Interviewer: The target is a nucleotidyltransferase domain-containing protein from Anaerovibrio slackiae.

Target sequence: MPDYRSIMDKYIYKLQEIYGSKMKAVILYGSYARGDYTAESDIDIMLLVDMPDKEISKLFAKTSDMTYDFNFDNHIDISLIVKDINQFYKWVMVHPFYQNVQKEGVVLYGAA

Starting nanobody: EVQLVESGGGLVQAGGSLRLSCVASGIIISLTNMAWYRQPPGNERDWVATIWQEVNFYADSVKGRFTVSRDNAKNTLYLQMNSLEPEDTATYYCWDLNNNIWGQGTLVTVSS

Co-folded model of the target and the binder:
């Protein structure tokens, strides 16, 4: 537990370098959030940003390359989804996956 | 049975302030993720603000003007709305994200 939190803080910093002030929240979900993960489990992360999907798409390669290198360097398996926070809250009332993230998710970072 | 009842809406001049209340029964508000949404006349419900655990998130259109909070002793969610603008005119709803329960809404009209 403490070791993965320290690694997550470093990952959050890397995300901040890419997204800057647009980064609104980093949410842990899935088995790590529930506490029932195994050695083979991905670390499921949702990054909520205040930018439209077109702008997120422009940063996809940079985000993916950083995450790949980070996973390799730290021997972990982060699975990242990046979403427009406005679209997340627009669809959360009917989207089962977003509802699950809201219900079980652990906020690792929130912009003040 | 879970119920959410909004109040505090009304007519206010641009630049004014209102405080909306959402009184909950059948749930313990401190243990649930809560949100405010609004529905402008003839439009879809738009996200306004969320309390997720100990973190507050705001739509860009209200950030700096609106504050979401809760009073656990009164089992009540609040939305403090300052510097109101005509485009803030809407029916405001509180939502219990965990139980997917909506209130009936309270109308806010901002006149110029």
């Amino acid at each position: 537990m403490p070791d993965y939190r320290s690694i997550m803080d470093k990952y959050i910093y890397k995300l901040q370098e890419i997204y800057g002030s647009k980064m609104k929240a980093v949410i842990l979900y899935g088995s790590y959030a529930r506490g029932d993960y195994t050695a083979e489990s991905d670390i499921d992360i949702m990054l909520l940003v205040d930018m439209p999907d077109k702008e997120i798409s422009k940063l996809f390669a940079k985000t993916s390359d950083m995450t790949y290198d980070f996973n390799f360097d730290n021997h972990i398996d982060i699975s990242l989804i990046v979403k427009d926070i406005n679209q997340f809250y627009k669809w959360v009332m009917v989207h089962p996956f977003y509802q699950n993230v809201q219900k079980e998710g652990v906020v690792l970072y929130g912009a003040a | 049975e879970v119920q959410l009842v909004e109040s505090g809406g009304g007519l206010v001049q641009a630049g004014g302030s209102l405080r909306l209340s959402c009184v909950a029964s059948g749930i313990i508000i401190s243990l649930t993720n809560m949100a405010w949404y609004r529905q402008p006349p003839g439009n879809e419900r738009d996200w306004v603000a969320t309390i997720w655990q100990e973190v507050n998130f705001y739509a860009d259109s209200v950030k700096g003007r609106f504050t979401v909070s809760r009073d656990n002793a009164k089992n009540t969610l609040y939305l403090q709305m300052n510097s109101l603008e005509p485009e803030d005119t809407a029916t405001y709803y509180c939502w219990d994200l965990n139980n997917n329960i909506w209130g009936q809404g309270t109308l806010v009209t901002v006149s110029s």

Designer: All structures and binding effects here are computed rather than measured, so they may be mistaken.

Interviewer: Numbering sequentially along each chain, the first round is p.Trp52Gln + p.Leu97Asn in the binder. What happens?

Designer: Trp52, in CDR2, lies against target Ile27, Val101, Gln102, Gly105 and Val107 and hydrogen-bonds to the Gln102 backbone. Leu97, in CDR3, also touches target Gln102. The pair is inferior by the score. Gln52 bonds to the target backbone at Gln102 and Gly105 but packs only against Val107, while Asn97 still meets Gln102. Lost nonpolar contact may be responsible, though neither substitution is isolated.

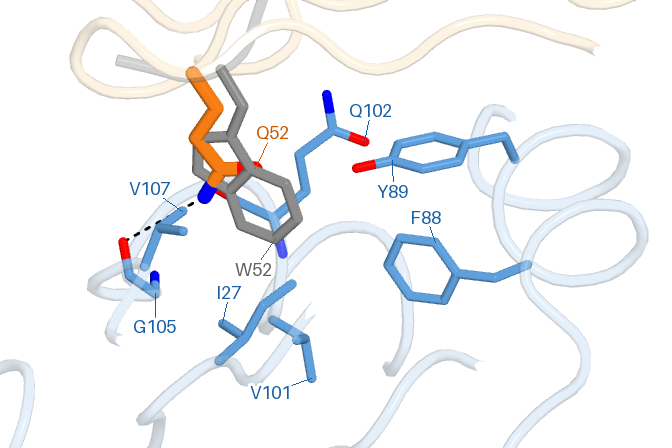
Binder p.Trp52Gln, with the old side chain gray, the new one orange, and target residues including Gln102, Gly105 and Val107 blue. Dashes in these pictures mark polar contacts in a single prediction; the description keeps to bonds found in a majority of the models.

Interviewer: What about p.Trp52Phe, replacing that same tryptophan?

Designer: It gives a better predicted binder and becomes the parent sequence. Phe52 keeps target Ile27, Gln102, Gly105 and Val107 without the hydrogen bond, and binder Phe57 gains target Tyr89. The smaller ring probably fits this largely nonpolar patch more comfortably.

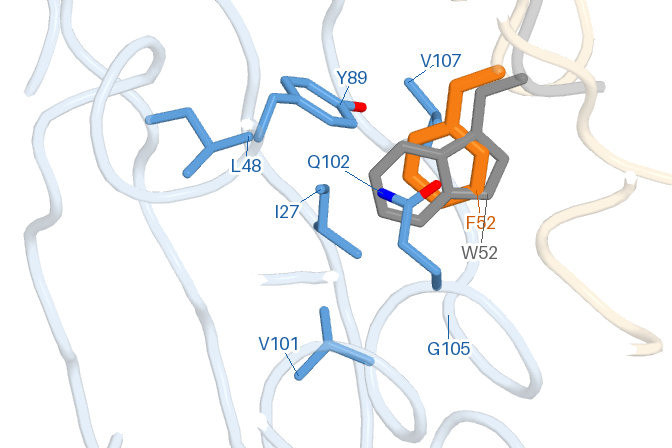
Binder p.Trp52Phe near target Ile27, Gln102, Gly105 and Val107.

Interviewer: How does p.Thr50Arg fare?

Designer: Thr50, in CDR2, rests against Tyr89 on a target helix. The variant is far inferior by the score, and no reliable bound arrangement emerges. A long, charged side chain may not fit beside that ring.

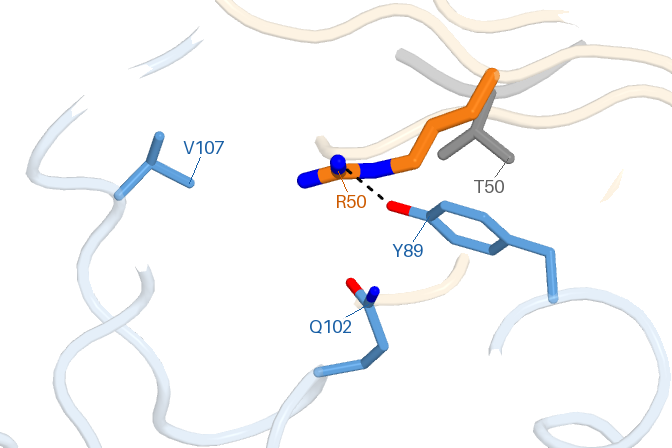
Binder p.Thr50Arg with target Tyr89, Gln102 and Val107.

Interviewer: And p.Asn98Glu?

Designer: Asn98, in CDR3, only grazes target Gln102 and Lys103. Glutamate makes a poorer predicted binder. It just brushes Lys103, forming no salt bridge despite the opposite charge. Such faint contacts do not explain the decline.

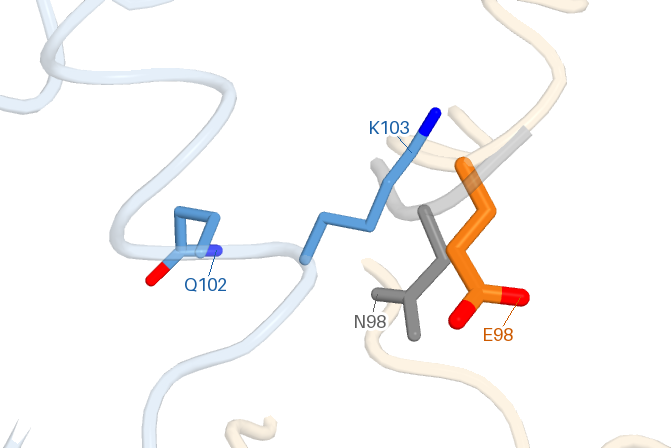
Binder p.Asn98Glu beside target Gln102 and Lys103.

Interviewer: What does p.Asn98Ser do at that lightly contacting position?

Designer: Predicted binding is essentially unchanged, so the parent sequence keeps asparagine. Serine skims target Lys103, and binder Phe57 picks up target Lys24. A small polar residue seems sufficient here.

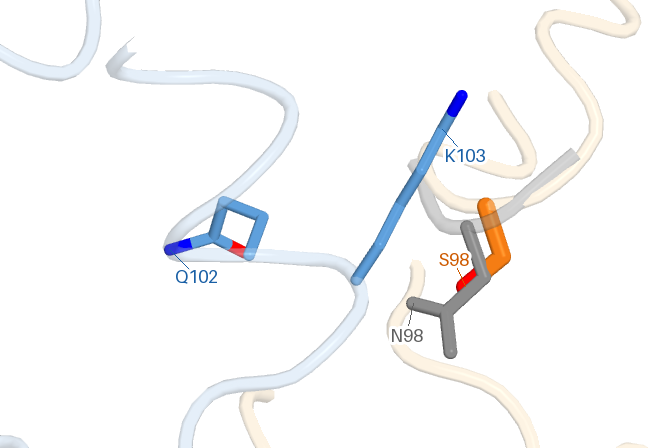
Binder p.Asn98Ser beside target Gln102 and Lys103.

Interviewer: What comes of p.Gln53Gly + p.Leu97Val?

Designer: Gln53, in CDR2, hydrogen-bonds to the target backbone at Gly105 and Val107 and leans on Val107, while Leu97 meets target Gln102. By the score, this combination is inferior. Val97 retains that contact, but Gly53 has no lasting one. I suspect the missing hydrogen bonds, although valine could contribute.

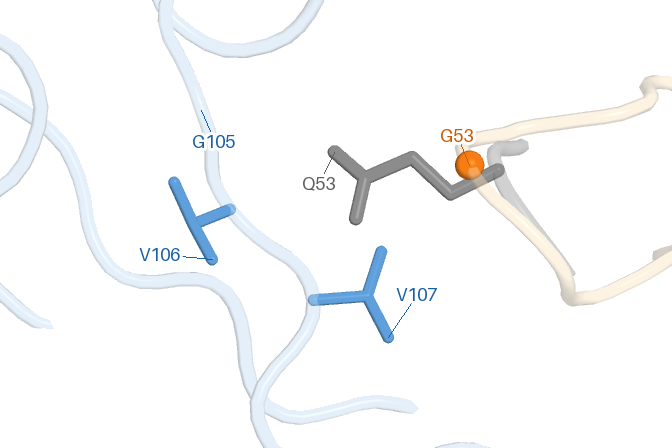
Binder p.Gln53Gly near target Gly105, Val106 and Val107.

Interviewer: Suppose those same two residues undergo p.Gln53Arg + p.Leu97Phe?

Designer: The result is a poorer predicted binder. Phe97 spreads across target Tyr89, Val92 and Gln102, and binder Trp47 gains target Asn86, but Arg53 scarcely reaches target Gly105. The extra packing apparently cannot offset losing the bonds to the backbone.

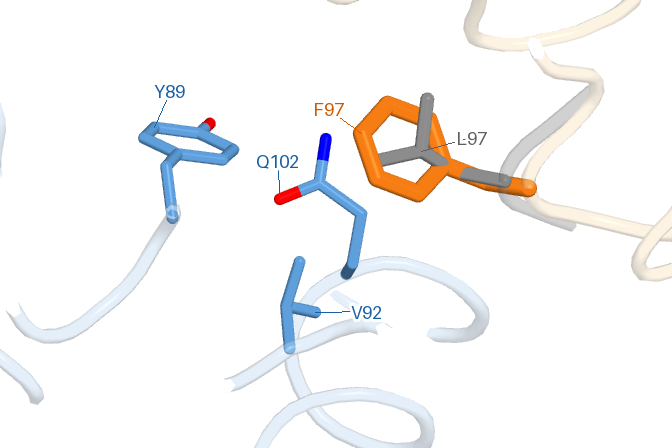
Binder p.Leu97Phe with target Tyr89, Val92 and Gln102.

Interviewer: Where does p.Phe52Lys lead?

Designer: Phe52 covers target Ile27, Gln102, Gly105 and Val107. With lysine, the design is far inferior by the score and cannot be placed on the target with confidence. Burying a charge against that patch is probably costly.

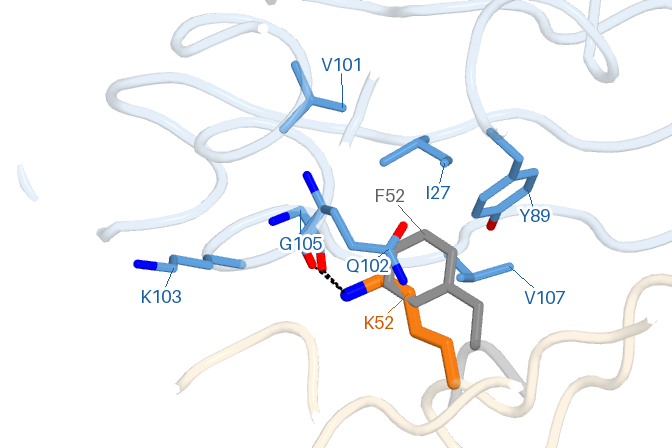
Binder p.Phe52Lys near target Ile27, Gln102, Gly105 and Val107.

Interviewer: The next round is p.Phe57Pro. What follows?

Designer: Phe57, in CDR2, contacts target Ala25, Ile85 and Tyr89. Proline yields a much poorer predicted binder. It keeps Ile85 and Tyr89 but loses Ala25, and binder Phe52 loses target Gly105. Binder Lys63 also no longer sits near the like charge of target Lys24. Proline constrains the backbone and lacks an amide hydrogen, so it may distort this stretch.

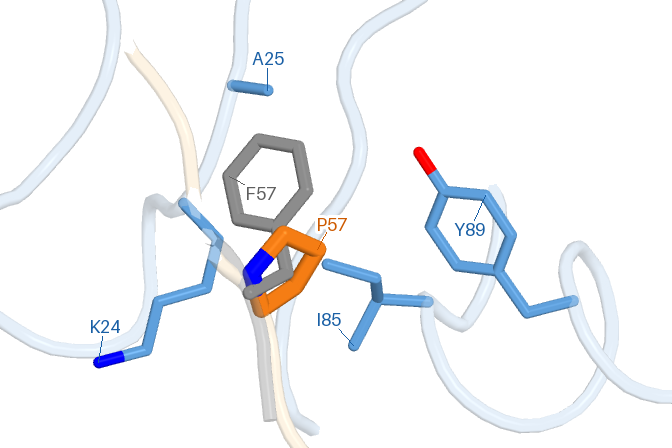
Binder p.Phe57Pro with target Lys24, Ala25, Ile85 and Tyr89.

Interviewer: How about p.Gln53Trp?

Designer: The glutamine bonds to the backbone of target Gly105 and Val107. This substitution is far inferior by the score. Tryptophan makes only glancing contact with those residues, suggesting that bulk cannot replace a well-placed amide, which can both donate and accept hydrogen bonds.

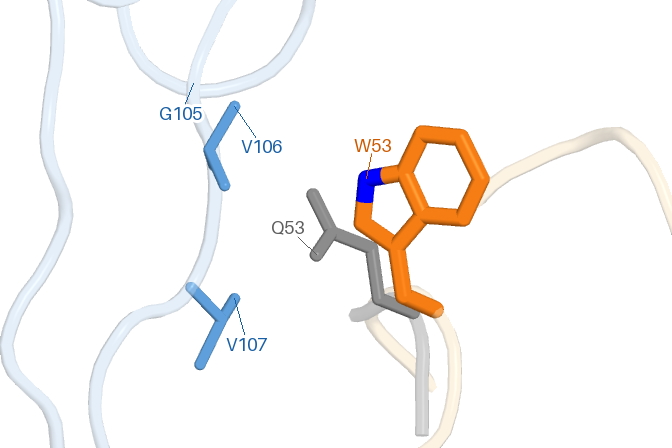
Binder p.Gln53Trp near target Gly105, Val106 and Val107.

Interviewer: And p.Val55Leu + p.Asn98Ser together?

Designer: Val55, in CDR2, touches target Gly110, and Asn98 grazes target Gln102 and Lys103. The pair is about level by the score and is not kept. Leu55 adds target Val107, Ser98 brushes Lys103, and binder Lys63 is no longer close to target Lys24. These shifts appear to matter little overall.

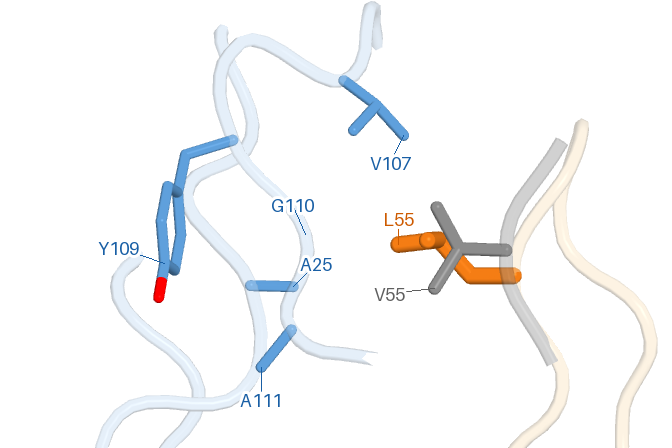
Binder p.Val55Leu near target Val107, Tyr109 and Gly110.

Interviewer: What is the effect of p.Phe52Gly + p.Asn98Tyr?

Designer: Phe52 occupies the patch around target Ile27 and Val107, while Asn98 hardly meets target Gln102 and Lys103. This is a far poorer predicted binder, with a placement too uncertain to assign contacts. Removing the ring plausibly leaves a gap, but the tyrosine's share cannot be separated.

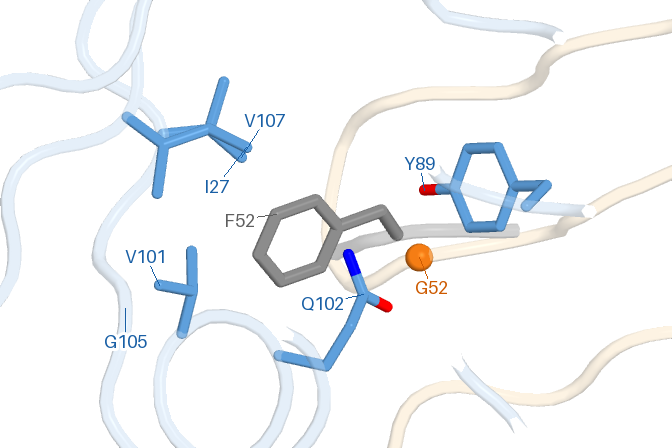
Binder p.Phe52Gly, overlaid on the earlier design's pose, near target Ile27, Gln102 and Val107.

Interviewer: What about p.Asn98Trp alone?

Designer: It replaces the same faint contacts with target Gln102 and Lys103, and comes out inferior by the score. Trp98 does settle against Lys103, and binder Trp47 gains target Asn86, so the contacts leave this outcome unexplained.

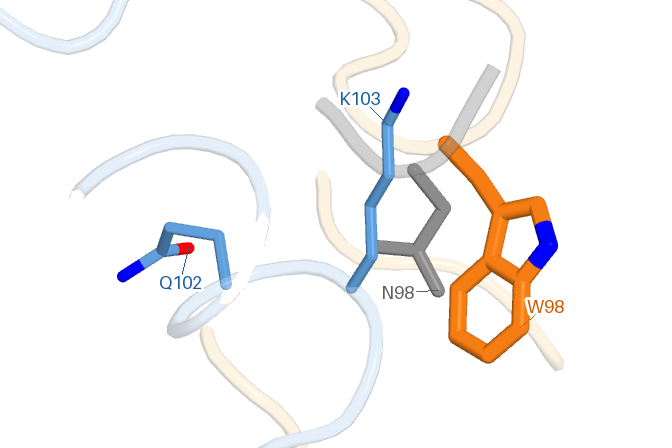
Binder p.Asn98Trp beside target Gln102 and Lys103.

Interviewer: How does p.Thr50Tyr compare with the parent sequence?

Designer: Thr50 sits against target Tyr89. Tyrosine there makes a much poorer predicted binder, with no dependable model of the complex. As with arginine, the side chain may simply be too large.

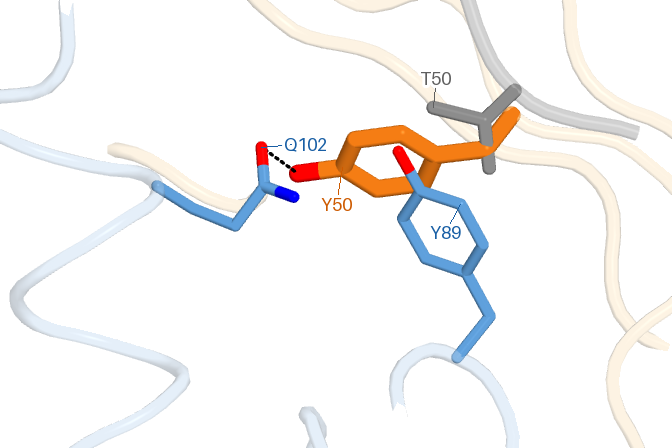
Binder p.Thr50Tyr with target Tyr89 and Gln102.

Interviewer: What happens with p.Gln53Met?

Designer: Gln53 supplies the hydrogen bonds to target Gly105 and Val107. By the score, methionine is far inferior. It lies along target Val106 and Val107 but makes neither bond. Because the two side chains are similar in size, this points to the amide as the important feature.

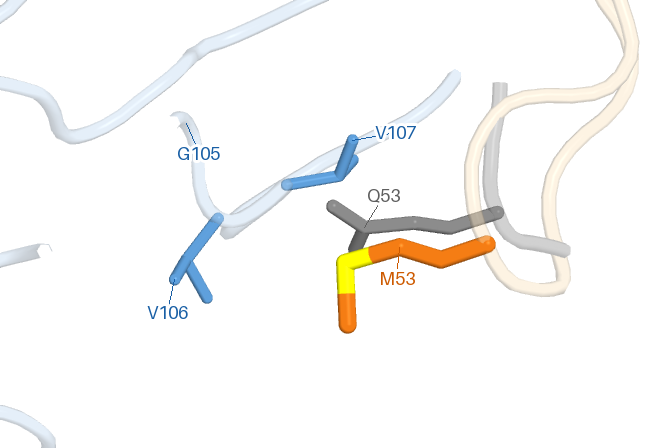
Binder p.Gln53Met near target Gly105, Val106 and Val107.

Interviewer: And p.Thr50Pro?

Designer: The threonine's partner is again target Tyr89, and the variant is a poorer predicted binder. Proline preserves that contact, so the cost may come from strain in the binder's backbone.

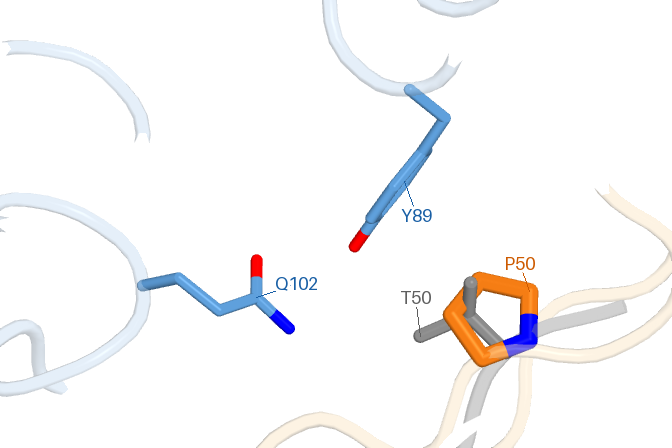
Binder p.Thr50Pro with target Tyr89 and Gln102.

Interviewer: This round brings p.Phe57Leu + p.Leu97Met. How does it go?

Designer: Phe57 touches target Ala25, Ile85 and Tyr89, and Leu97 touches target Gln102. The pair is superior by the score, and both substitutions enter the parent sequence. Leu57 holds the same partners, Met97 adds target Tyr89 and Val92, and binder Asn98 now rests on target Lys103. Methionine's flexible reach may help, but neither substitution can take the credit alone.

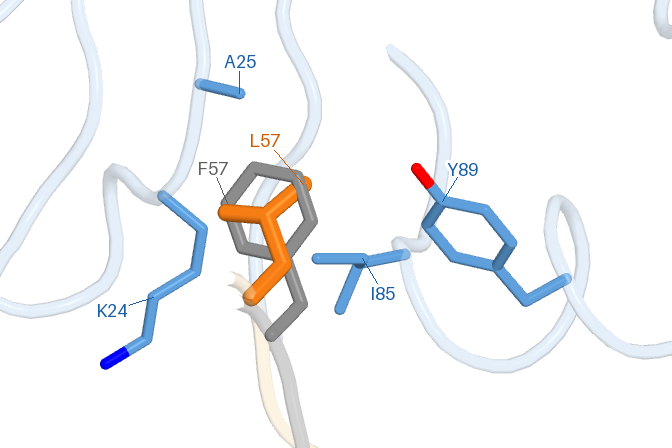
Binder p.Phe57Leu with target Ala25, Ile85 and Tyr89.

Interviewer: What does p.Val55Leu do in this background?

Designer: Val55 now contacts both target Val107 and Gly110. The variant is a comparable predicted binder, so valine stays. Leucine meets the same residues, and its extra carbon seems to offer nothing.

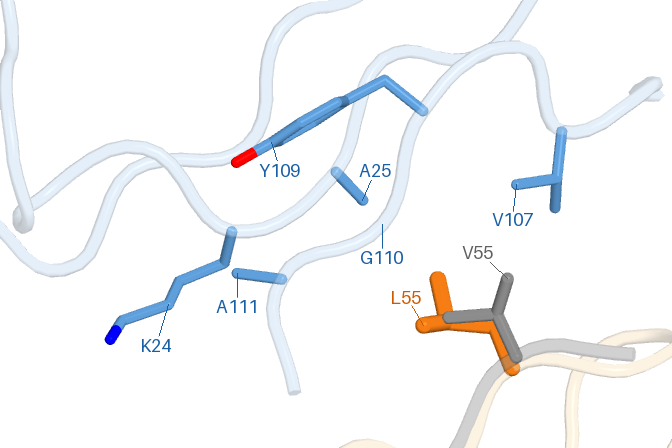
Binder p.Val55Leu near target Ala25, Val107 and Gly110.

Interviewer: And p.Thr50Ile?

Designer: Thr50 still leans on target Tyr89. Isoleucine gives a better predicted binder and is carried forward. It keeps that contact, while binder Glu44 gains a salt bridge to target Lys90 and binder Trp47 packs against and hydrogen-bonds to target Asn86. Binder Met97 loses target Val92. Isoleucine is branched like threonine but nonpolar, which probably suits the tyrosine ring without crowding it.

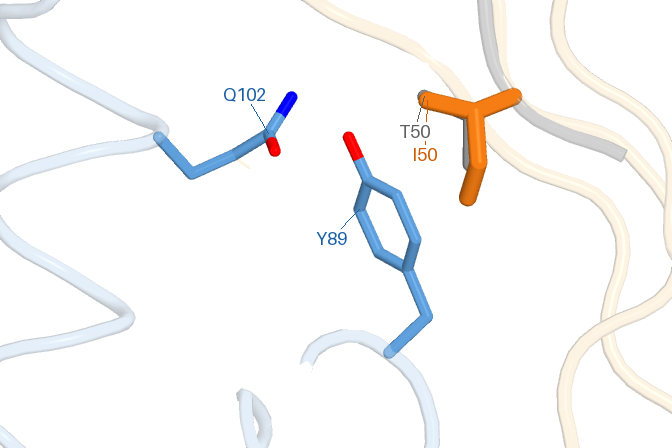
Binder p.Thr50Ile with target Tyr89 and Gln102.

Interviewer: Which design is best overall?

Designer: The one carrying p.Thr50Ile + p.Trp52Phe + p.Phe57Leu + p.Leu97Met. It is a far better predicted binder than the starting nanobody, and its interface is modelled with confidence.

Final sequence: EVQLVESGGGLVQAGGSLRLSCVASGIIISLTNMAWYRQPPGNERDWVAIIFQEVNLYADSVKGRFTVSRDNAKNTLYLQMNSLEPEDTATYYCWDMNNNIWGQGTLVTVSS

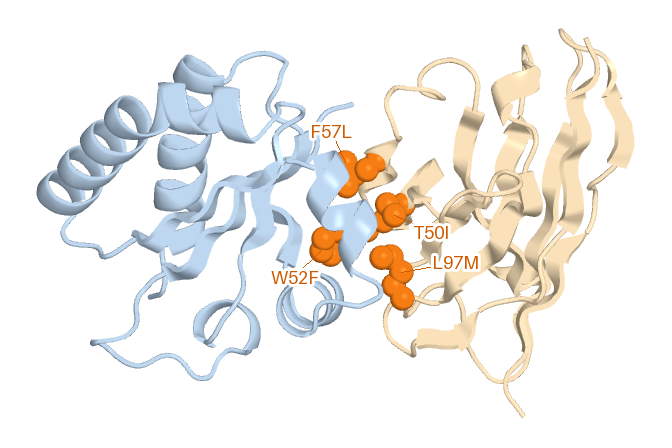
The final complex, with the target pale blue, the binder pale orange, and side chains that differ from the start as orange spheres.

Interviewer: So what does this target want from a binder?

Designer: The predictions favor well-fitted nonpolar side chains around a polar anchor. That anchor is binder Gln53, whose amide bonds to the target backbone at Gly105 and Val107. Beside it, they favor phenylalanine at binder position 52, over target Ile27 and Val107, and a compact, branched isoleucine at 50, against target Tyr89. Binder Leu57 and Met97 also meet that tyrosine and are supported as a pair.

Other modelled contacts come from positions that are never varied, so their importance is less certain. Binder Tyr37, Trp95 and Trp102 gather around target Met93, while binder Asn33, Glu44 and Trp47 make polar links to target Gln102, Lys90 and Asn86, respectively.

On the binder, position 55 accepts valine or leucine, and 98 accepts asparagine or serine. The predictions argue against bulky residues at 50, proline at 50 or 57, losing the ring at 52, replacing the amide at 53, and glutamate or tryptophan at 98.